Side-chain swaps in an antibody Fv against a Burkholderiales DUF1508 domain-containing protein

Target, the DUF1508 domain-containing protein: MIVRFNIDPFEDGQFEYRVTHEGEDLFADAGLSGIEECIAAATDGLGRDAVAAEVAYKGIVSGTYALASLALVSAQIAEHALQTTTAIEEVSHTRDADS

Starting Fv, numbered sequentially along each chain: VH: QVQLVQSGAEVKKPGSSVKVSCKASGGTFSSSTIGWVRQAPGQGLEWVGSVLPILSTTNYARKFQGRVTITADKSSNIAYMELTSLRFEDTAVYYCAREKLVTVRTGGYYIGKVMDVWGQGTTVTVSS VL: QSALTQPPSASGSPGQSVTISCTGTYNGGRRYNPASWYQQHAGKVPKLMIFEVNKRPSGVPDRFSGSKSGNTASLTVSGLQAEDEADYYCSSGGGPHTRIVFGGGTKLTVL

Computed backbone of the complex, before any changes:
Amino acid sequence: MIVRFNIDPFEDGQFEYRVTHEGEDLFADAGLSGIEECIAAATDGLGRDAVAAEVAYKGIVSGTYALASLALVSAQIAEHALQTTTAIEEVSHTRDADS
Amino acid sequence: QVQLVQSGAEVKKPGSSVKVSCKASGGTFSSSTIGWVRQAPGQGLEWVGSVLPILSTTNYARKFQGRVTITADKSSNIAYMELTSLRFEDTAVYYCAREKLVTVRTGGYYIGKVMDVWGQGTTVTVSS
Amino acid sequence: QSALTQPPSASGSPGQSVTISCTGTYNGGRRYNPASWYQQHAGKVPKLMIFEVNKRPSGVPDRFSGSKSGNTASLTVSGLQAEDEADYYCSSGGGPHTRIVFGGGTKLTVL
């Protein structure tokens, strides 16, 4: 089973996550200090039946990772999620200016 | 609509165990967290713990850690709560309820849980 | 010893308004924020009356209202009726690893 981690900022320096499967919210939390902390907390909430998670930051998917990778390289996954969203947002702003 | 139907009343001796069942009908069982609440005679509501069937994950109140096991059978849509080493003070009505995620936006922002659908309750009496 | 403190009792006459308070306390390094209310008639199962501070499930009359100031939530019952005589519990809980907590309950008597 593959779940999705939906990570969003909500206040100054605070983040939330929602873990979903087939569009349904399974569990969620808020008040976390960063994207990596959201990945760590969401991974800790997974049982034995999940094998991977798709990571999305501000609605933008950056990758799908096996459970072992989520636990081992959470910092790198978080940085990639941030960079992917930042790059897409920059392209969107540039496109609005050119159009 | 979602309905929760629980197993019948139990009379148990101190030191024994009890296993209460909670059958869900309607709605989606596998993705719905099932929580357990007890109420001793003349007392308030006390949360015992919960299970999320699709992930087989559990959460227990610290008071019950080590004595309670909450499980779910996705194929039959039945959740179970087993309490071991029973004491006289475990005499109570035991409820199952569906826990639903809510987003609180008034007076702060956080993600909470509510119990929106309740079973009828199962009376467990611990008596010599 | 609940992390949510309610008065043990409240009363009012038919047609009046009654407000029940629920204050989150500091317990074990954690601050509790109540946001929901349950009604329980004697011998009956609890029923969700208010969620997300001030929202009512379908079928709950609009004479039941909720509010919050700081870490204190309030349930107001206006136009008090005899059938409103019950126990009322506030509740707090969040996240998959956060335990749900109930207040000690308030017995509402209709005089």

All structures and binding outcomes here were computed predictions, and none was measured.

Variant 1. Following swaps of heavy-chain threonine 28 to leucine and serine 31 to arginine, with light-chain glycine 95 and proline 96 both to leucine, the Fv was predicted to bind far more weakly. Heavy-chain Ser31 had hydrogen-bonded to target Glu24; arginine formed salt bridges with Glu22 and Glu24 and hydrogen-bonded to His21. Light-chain Leu95 lay against target Asp29, while Leu96 kept only the Phe27 contact, and heavy-chain Tyr109 stopped packing against target Glu16. The new charge pairs looked favorable, and no single swap could be blamed. The starting Fv remained the working design.

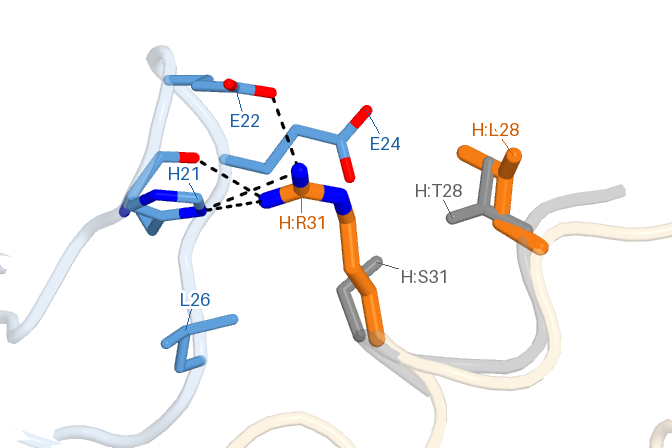
Heavy-chain serine 31 to arginine and threonine 28 to leucine, with old side chains in gray, new ones in orange and target His21, Glu22, Glu24 and Leu26 in blue. Here and below, any dashes link polar atoms that lie close in one sampled model; the text goes by what most predictions agree on, which may be fewer bonds.

Variant 2. With heavy-chain serine 30 to arginine and serine 31 to glycine present, the predicted hold on the target loosened. Gly31 still hydrogen-bonded to target Glu24, now through its backbone. Arg30, replacing a serine without stable contacts, only grazed that glutamate. These contacts did not explain the decline, and both swaps were dropped.

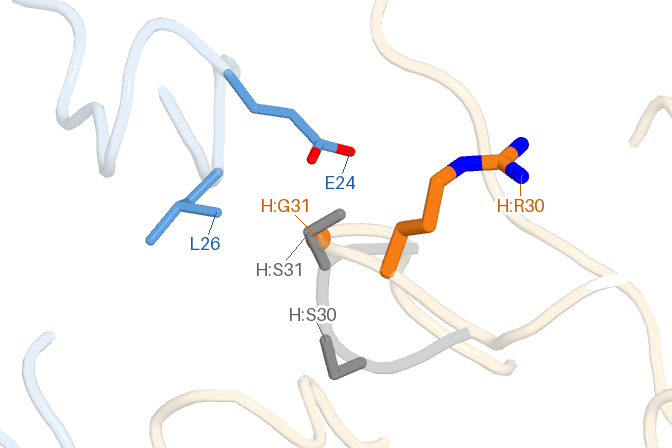
Heavy-chain serine 31 to glycine and serine 30 to arginine, with target Glu24 and Leu26.

Variant 3. Against the target, heavy-chain threonine 57 to leucine and threonine 103 to alanine, with light-chain glycine 94 to lysine and glycine 95 to serine, made for a much worse predicted binder. Heavy-chain Leu57 packed against target Phe27, Gly45 and Leu46, where threonine had made only glancing contact. Ala103, lacking a hydroxyl, lost the hydrogen bond to target Arg18. Light-chain Ser95 hydrogen-bonded to the target Ala28 backbone, while Lys94 merely brushed Asp29. The lost bond or the bulk at position 57 may have contributed, but neither was isolated. The set was discarded.

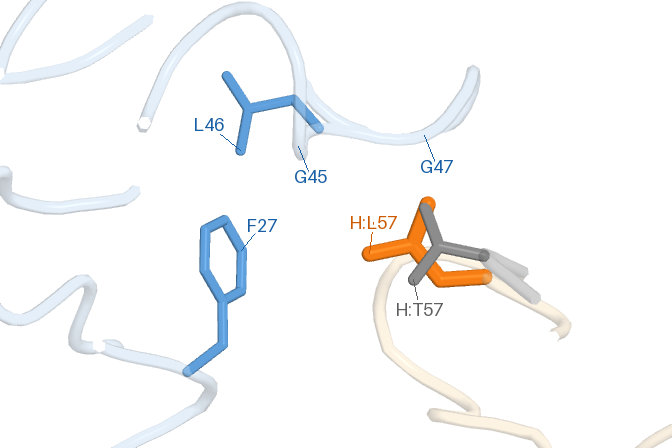
Heavy-chain threonine 57 to leucine, with target Phe27, Gly45, Leu46 and Gly47.

Variant 4. The variant carrying heavy-chain tyrosine 109 to glycine and lysine 113 to glutamate, with light-chain proline 96 to isoleucine and histidine 97 to valine, was expected to bind more strongly than the working design. Glycine gave up the tyrosine's packing against target Phe10, Glu16 and Ala30 and its hydrogen bond to Glu16. Heavy-chain position 113 had no lasting contact either way. Light-chain Ile96 stayed on target Phe27, and Val97 packed against Phe27 and Asp29, whereas histidine had only skimmed Asp44 and Gly45. Heavy-chain Leu55 and Thr57 gained hydrogen bonds to the target backbone at Arg48 and Gly45, respectively. Better nonpolar cover of Phe27 plausibly helped, though credit belonged to the set, which was carried forward.

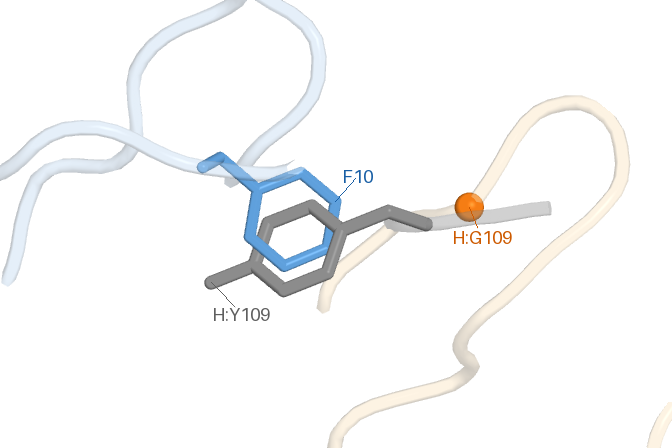
Heavy-chain tyrosine 109 to glycine near target Phe10, with the old binder laid onto the new pose.

Variant 5. Modeling suggested that, upon heavy-chain serine 31 to threonine, leucine 52 to tyrosine, threonine 106 to isoleucine and isoleucine 111 to phenylalanine, the Fv lost much of its affinity. No reliable bound arrangement emerged, so new contacts could not be assigned. Previously, Leu52 had rested on target Leu26, the Thr106 backbone had bonded to Glu11, and Ile111 had fitted against Glu16 and Ala28 through Ala30. Aromatic rings may have crowded the sites of these smaller aliphatic residues. None of the swaps was kept.

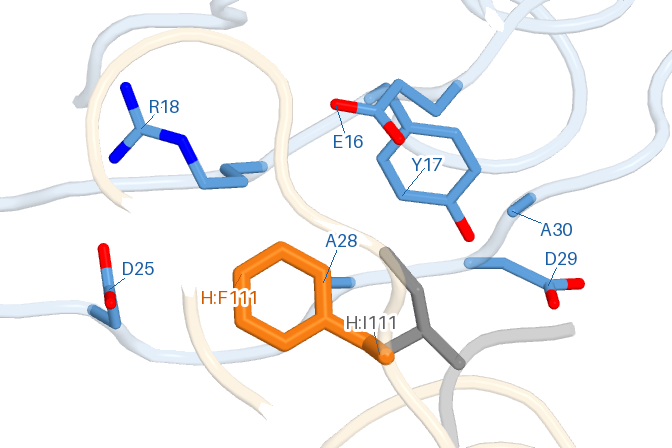
Heavy-chain isoleucine 111 to phenylalanine, with target Glu16, Tyr17, Arg18, Asp25, Ala28, Asp29 and Ala30.

Variant 6. Following heavy-chain serine 31 to glycine, leucine 55 to proline, and glycine 109 and tyrosine 110 both to asparagine, predicted binding was far weaker. The Fv could not be placed with confidence. Leu55 had packed against target Met1, Leu26, Phe27 and Leu46 and made a backbone-to-backbone hydrogen bond with Arg48, while the other replaced residues touched only lightly. Proline restricts the backbone and lacks an amide hydrogen, making it the likeliest, though unproven, cause. The working design stood.

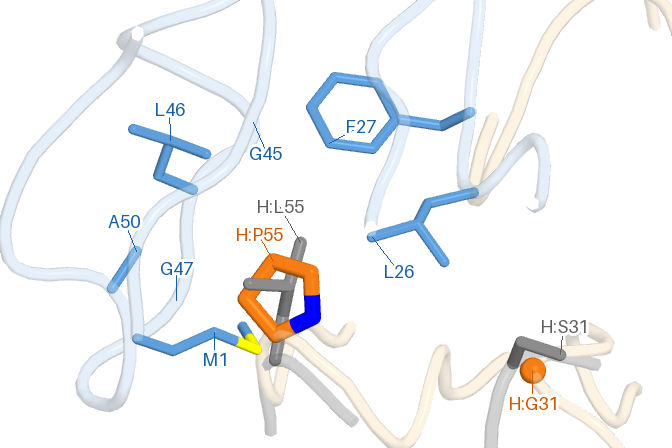
Heavy-chain leucine 55 to proline and serine 31 to glycine, laid onto the earlier pose, with target Met1, Leu26, Phe27, Gly45, Leu46, Gly47 and Ala50.

Variant 7. With heavy-chain arginine 105 to lysine as the only swap, the modeled grip slackened. Arginine had brushed target Phe10 and Glu11; lysine brushed Phe10 and Glu16. Charge was conserved, so arginine's broader guanidinium group may have suited this acidic area better, although such faint contacts offered little evidence. Arginine was retained.

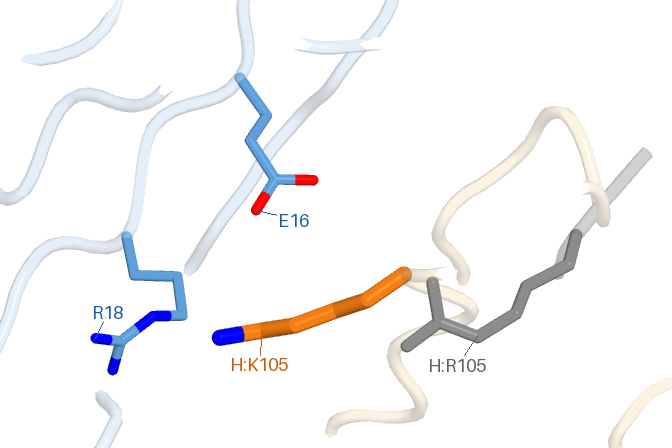
Heavy-chain arginine 105 to lysine near target Glu16 and Arg18, with the old binder laid onto the new pose.

Variant 8. Heavy-chain serine 56 to aspartate and threonine 57 to phenylalanine, with light-chain isoleucine 96 and valine 97 both to leucine, made for a far poorer predicted binder. The complex was too uncertain to read. Heavy-chain Ser56 had hydrogen-bonded to target Asp49, which an aspartate could repel. Thr57 had bonded to the target backbone at Gly45 and Gly47, something a phenyl ring cannot do. The light-chain swaps also reshaped the residues covering target Phe27. These possible causes could not be separated, and the variant was set aside.

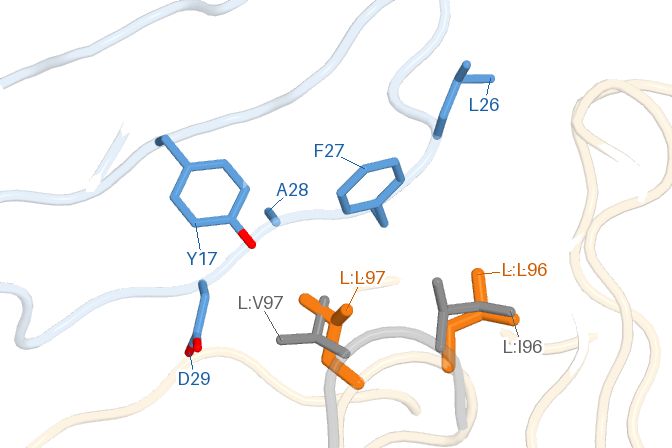
Light-chain valine 97 and isoleucine 96 to leucine, with target Tyr17, Leu26, Phe27, Ala28 and Asp29.

Variant 9. The variant with heavy-chain serine 31 to alanine, leucine 52 and isoleucine 54 both to valine, and serine 56 to aspartate was expected to bind much more weakly. Again, no dependable pose was found. Leu52 and Ile54 had both covered target Leu26, with Ile54 also reaching Met1 and His21. Shorter valines may have left this patch underfilled, and Asp56 again risked repulsion from target Asp49. Nothing was carried forward.

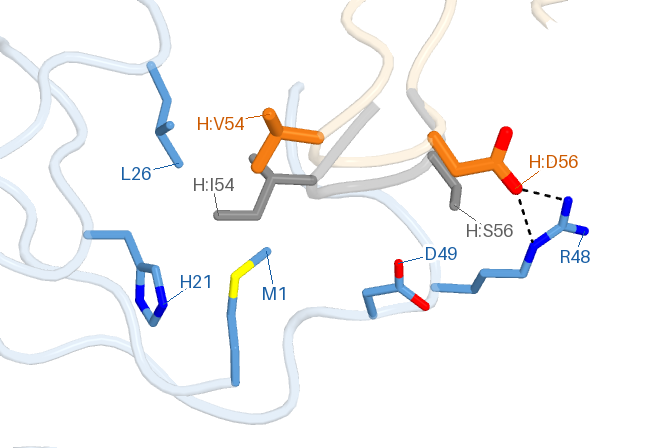
Heavy-chain isoleucine 54 to valine and serine 56 to aspartate, with target Met1, His21, Leu26, Arg48 and Asp49.

Variant 10. Modeling suggested that, upon heavy-chain serine 31 to glycine alone, the Fv roughly retained its affinity. Serine had only skirted target Glu24, Asp25 and Leu26 in the working design. The glycine backbone hydrogen-bonded to Glu24, as did neighboring Ser30, while heavy-chain Ser56 stopped packing against target Arg48. The side chain at position 31 thus appeared dispensable, but the swap was not adopted.

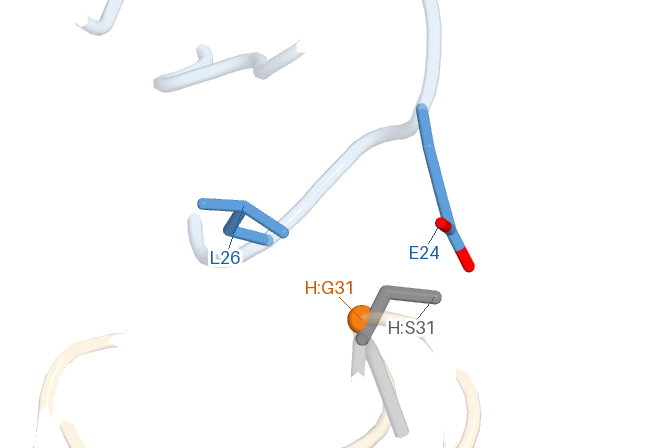
Heavy-chain serine 31 to glycine, with target Glu24 and Leu26.

Variant 11. Following heavy-chain serine 30 to arginine and light-chain glycine 95 to asparagine, the Fv was predicted to bind more strongly. Where glycine had made no persistent contact, Asn95 hydrogen-bonded to target Tyr17 and the Ala28 backbone, as suits an amide that can both donate and accept. Heavy-chain Arg30 only grazed target Met1. Heavy-chain Leu55 gained a backbone bond to target Gly47, and light-chain Val97 shifted from target Asp29 to Asp44. Asparagine seemed the likelier contributor, though it was not tested alone. Both swaps entered the working design.

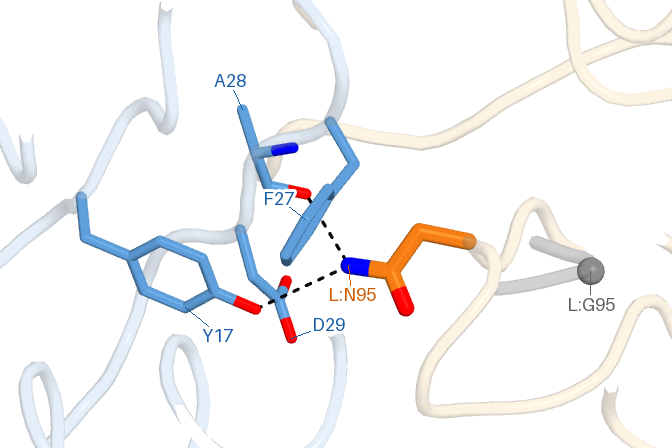
Light-chain glycine 95 to asparagine near target Tyr17, Phe27, Ala28 and Asp29, with the old binder laid onto the new pose.

Variant 12. With light-chain arginine 31 to methionine present, the predicted hold loosened greatly. Arginine had formed a salt bridge with target Asp29, whereas uncharged methionine found no stable partner. Heavy-chain contacts also shifted, with Leu52 moving from target Phe27 to Leu26 and Leu55 losing its bond to Gly47. This single swap suggested that positive charge here helped seat the Fv, and arginine stayed.

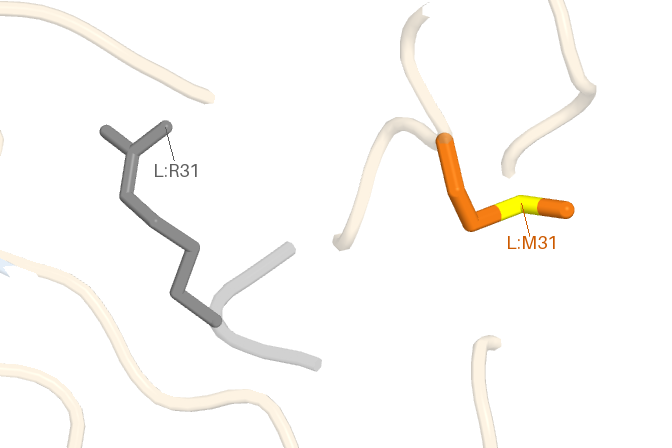
Light-chain arginine 31 to methionine, with the old binder laid onto the new pose and no target residue close enough to draw.

Variant 13. Against the target, light-chain arginine 99 to glycine made for a better predicted binder. Neither residue made sustained contact with the target, although heavy-chain Leu55 gained a backbone-to-backbone hydrogen bond with target Asp49. The effect was presumably indirect, perhaps through the shape of the light-chain CDR3 loop, and local contacts did not explain it. Gly99 joined the working design.

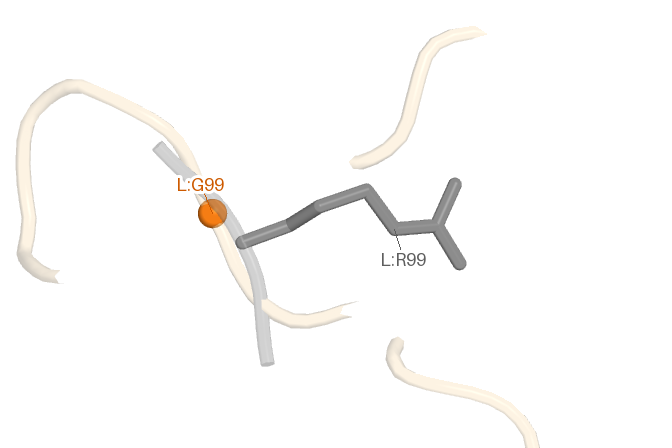
Light-chain arginine 99 to glycine, with no target residue close enough to draw.

Variant 14. The heavy-chain threonine 57 to tyrosine variant was expected to bind far more weakly than the working design. Tyrosine packed against target Asp44, Gly45 and Gly47 but lost threonine's hydrogen bonds to the backbone of those glycines. Heavy-chain Leu55 also lost its bond to target Gly47, and light-chain Ile96 and Arg31 left target Phe27 and Gln14, respectively. Together with the leucine and phenylalanine variants, this implied that the site suited a small, polar side chain. Threonine was kept.

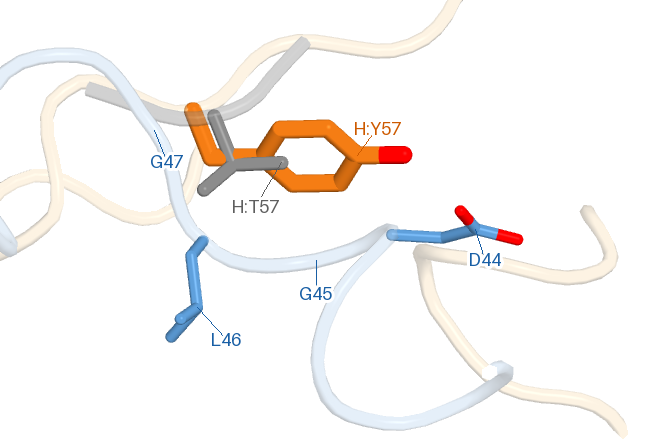
Heavy-chain threonine 57 to tyrosine, with target Asp44, Gly45, Leu46 and Gly47.

Variant 15. Modeling suggested that, upon heavy-chain serine 31 to glycine and glutamate 99 to histidine, affinity stayed about level. Glycine traded serine's hydrogen bond to target Glu24 for light contact with Glu24 through Leu26, and heavy-chain position 99 engaged the target in neither form. Light-chain Arg31 no longer packed against target Gln14. The result agreed with the earlier tolerance of glycine at heavy-chain position 31, and the working design was unchanged.

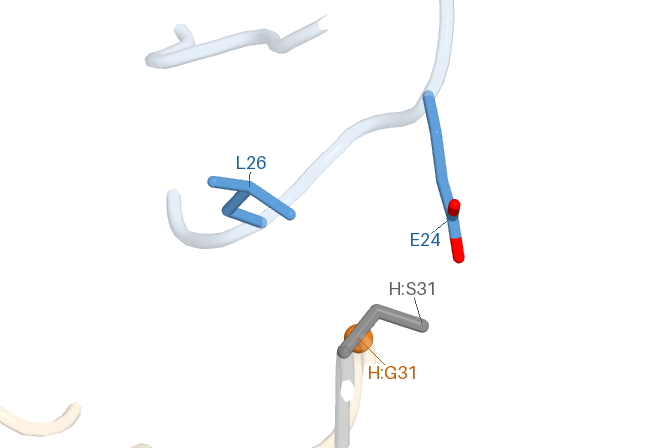
Heavy-chain serine 31 to glycine, with target Glu24 and Leu26.

The best design overall was variant 13, with a confidently modeled interface and far stronger predicted binding than the starting Fv. It carried heavy-chain Arg30, Gly109 and Glu113, and light-chain Asn95, Ile96, Val97 and Gly99.

Final Fv: VH: QVQLVQSGAEVKKPGSSVKVSCKASGGTFRSSTIGWVRQAPGQGLEWVGSVLPILSTTNYARKFQGRVTITADKSSNIAYMELTSLRFEDTAVYYCAREKLVTVRTGGGYIGEVMDVWGQGTTVTVSS VL: QSALTQPPSASGSPGQSVTISCTGTYNGGRRYNPASWYQQHAGKVPKLMIFEVNKRPSGVPDRFSGSKSGNTASLTVSGLQAEDEADYYCSSGGNIVTGIVFGGGTKLTVL

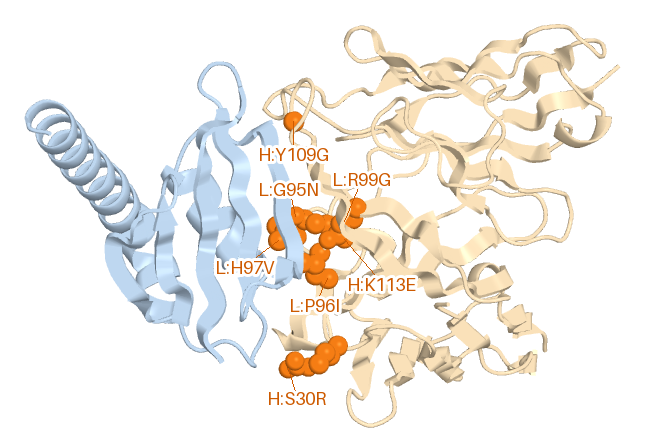
The whole final complex, with the target in pale blue, the binder in pale orange and side chains that differ from the start as orange spheres.

The predictions favored aliphatic cover of target Met1, Leu26, Phe27 and Leu46, shared among heavy-chain Leu52, Ile54 and Leu55 and light-chain Ile96 and Val97. Heavy-chain Leu101 and Ile111 extended this packing across target Ala28. Along target Gly45 through Asp49, the models favored backbone pairing by heavy-chain Leu55 and small hydroxyl side chains at positions 56 and 57. Light-chain Asn95 supplied hydrogen bonds to target Tyr17 and Ala28.

Positive charges met the target's acidic residues in the final model. Heavy-chain Lys74 paired with target Asp49 and Arg105 with Glu16, despite nearby Arg18. Light-chain Arg30 paired with target Asp29, and Arg31 now with Glu11 and Asp12. Glycine was favored at light-chain position 99 and tolerated at heavy-chain position 31.

Single swaps argued against tyrosine at heavy-chain position 57, lysine at heavy-chain position 105 and loss of the charge at light-chain position 31. Less certainly, because they appeared only in combinations, the predictions disfavored heavy-chain proline at 55, aspartate at 56, aromatic rings at 52 or 111, and shorter side chains at 52 and 54.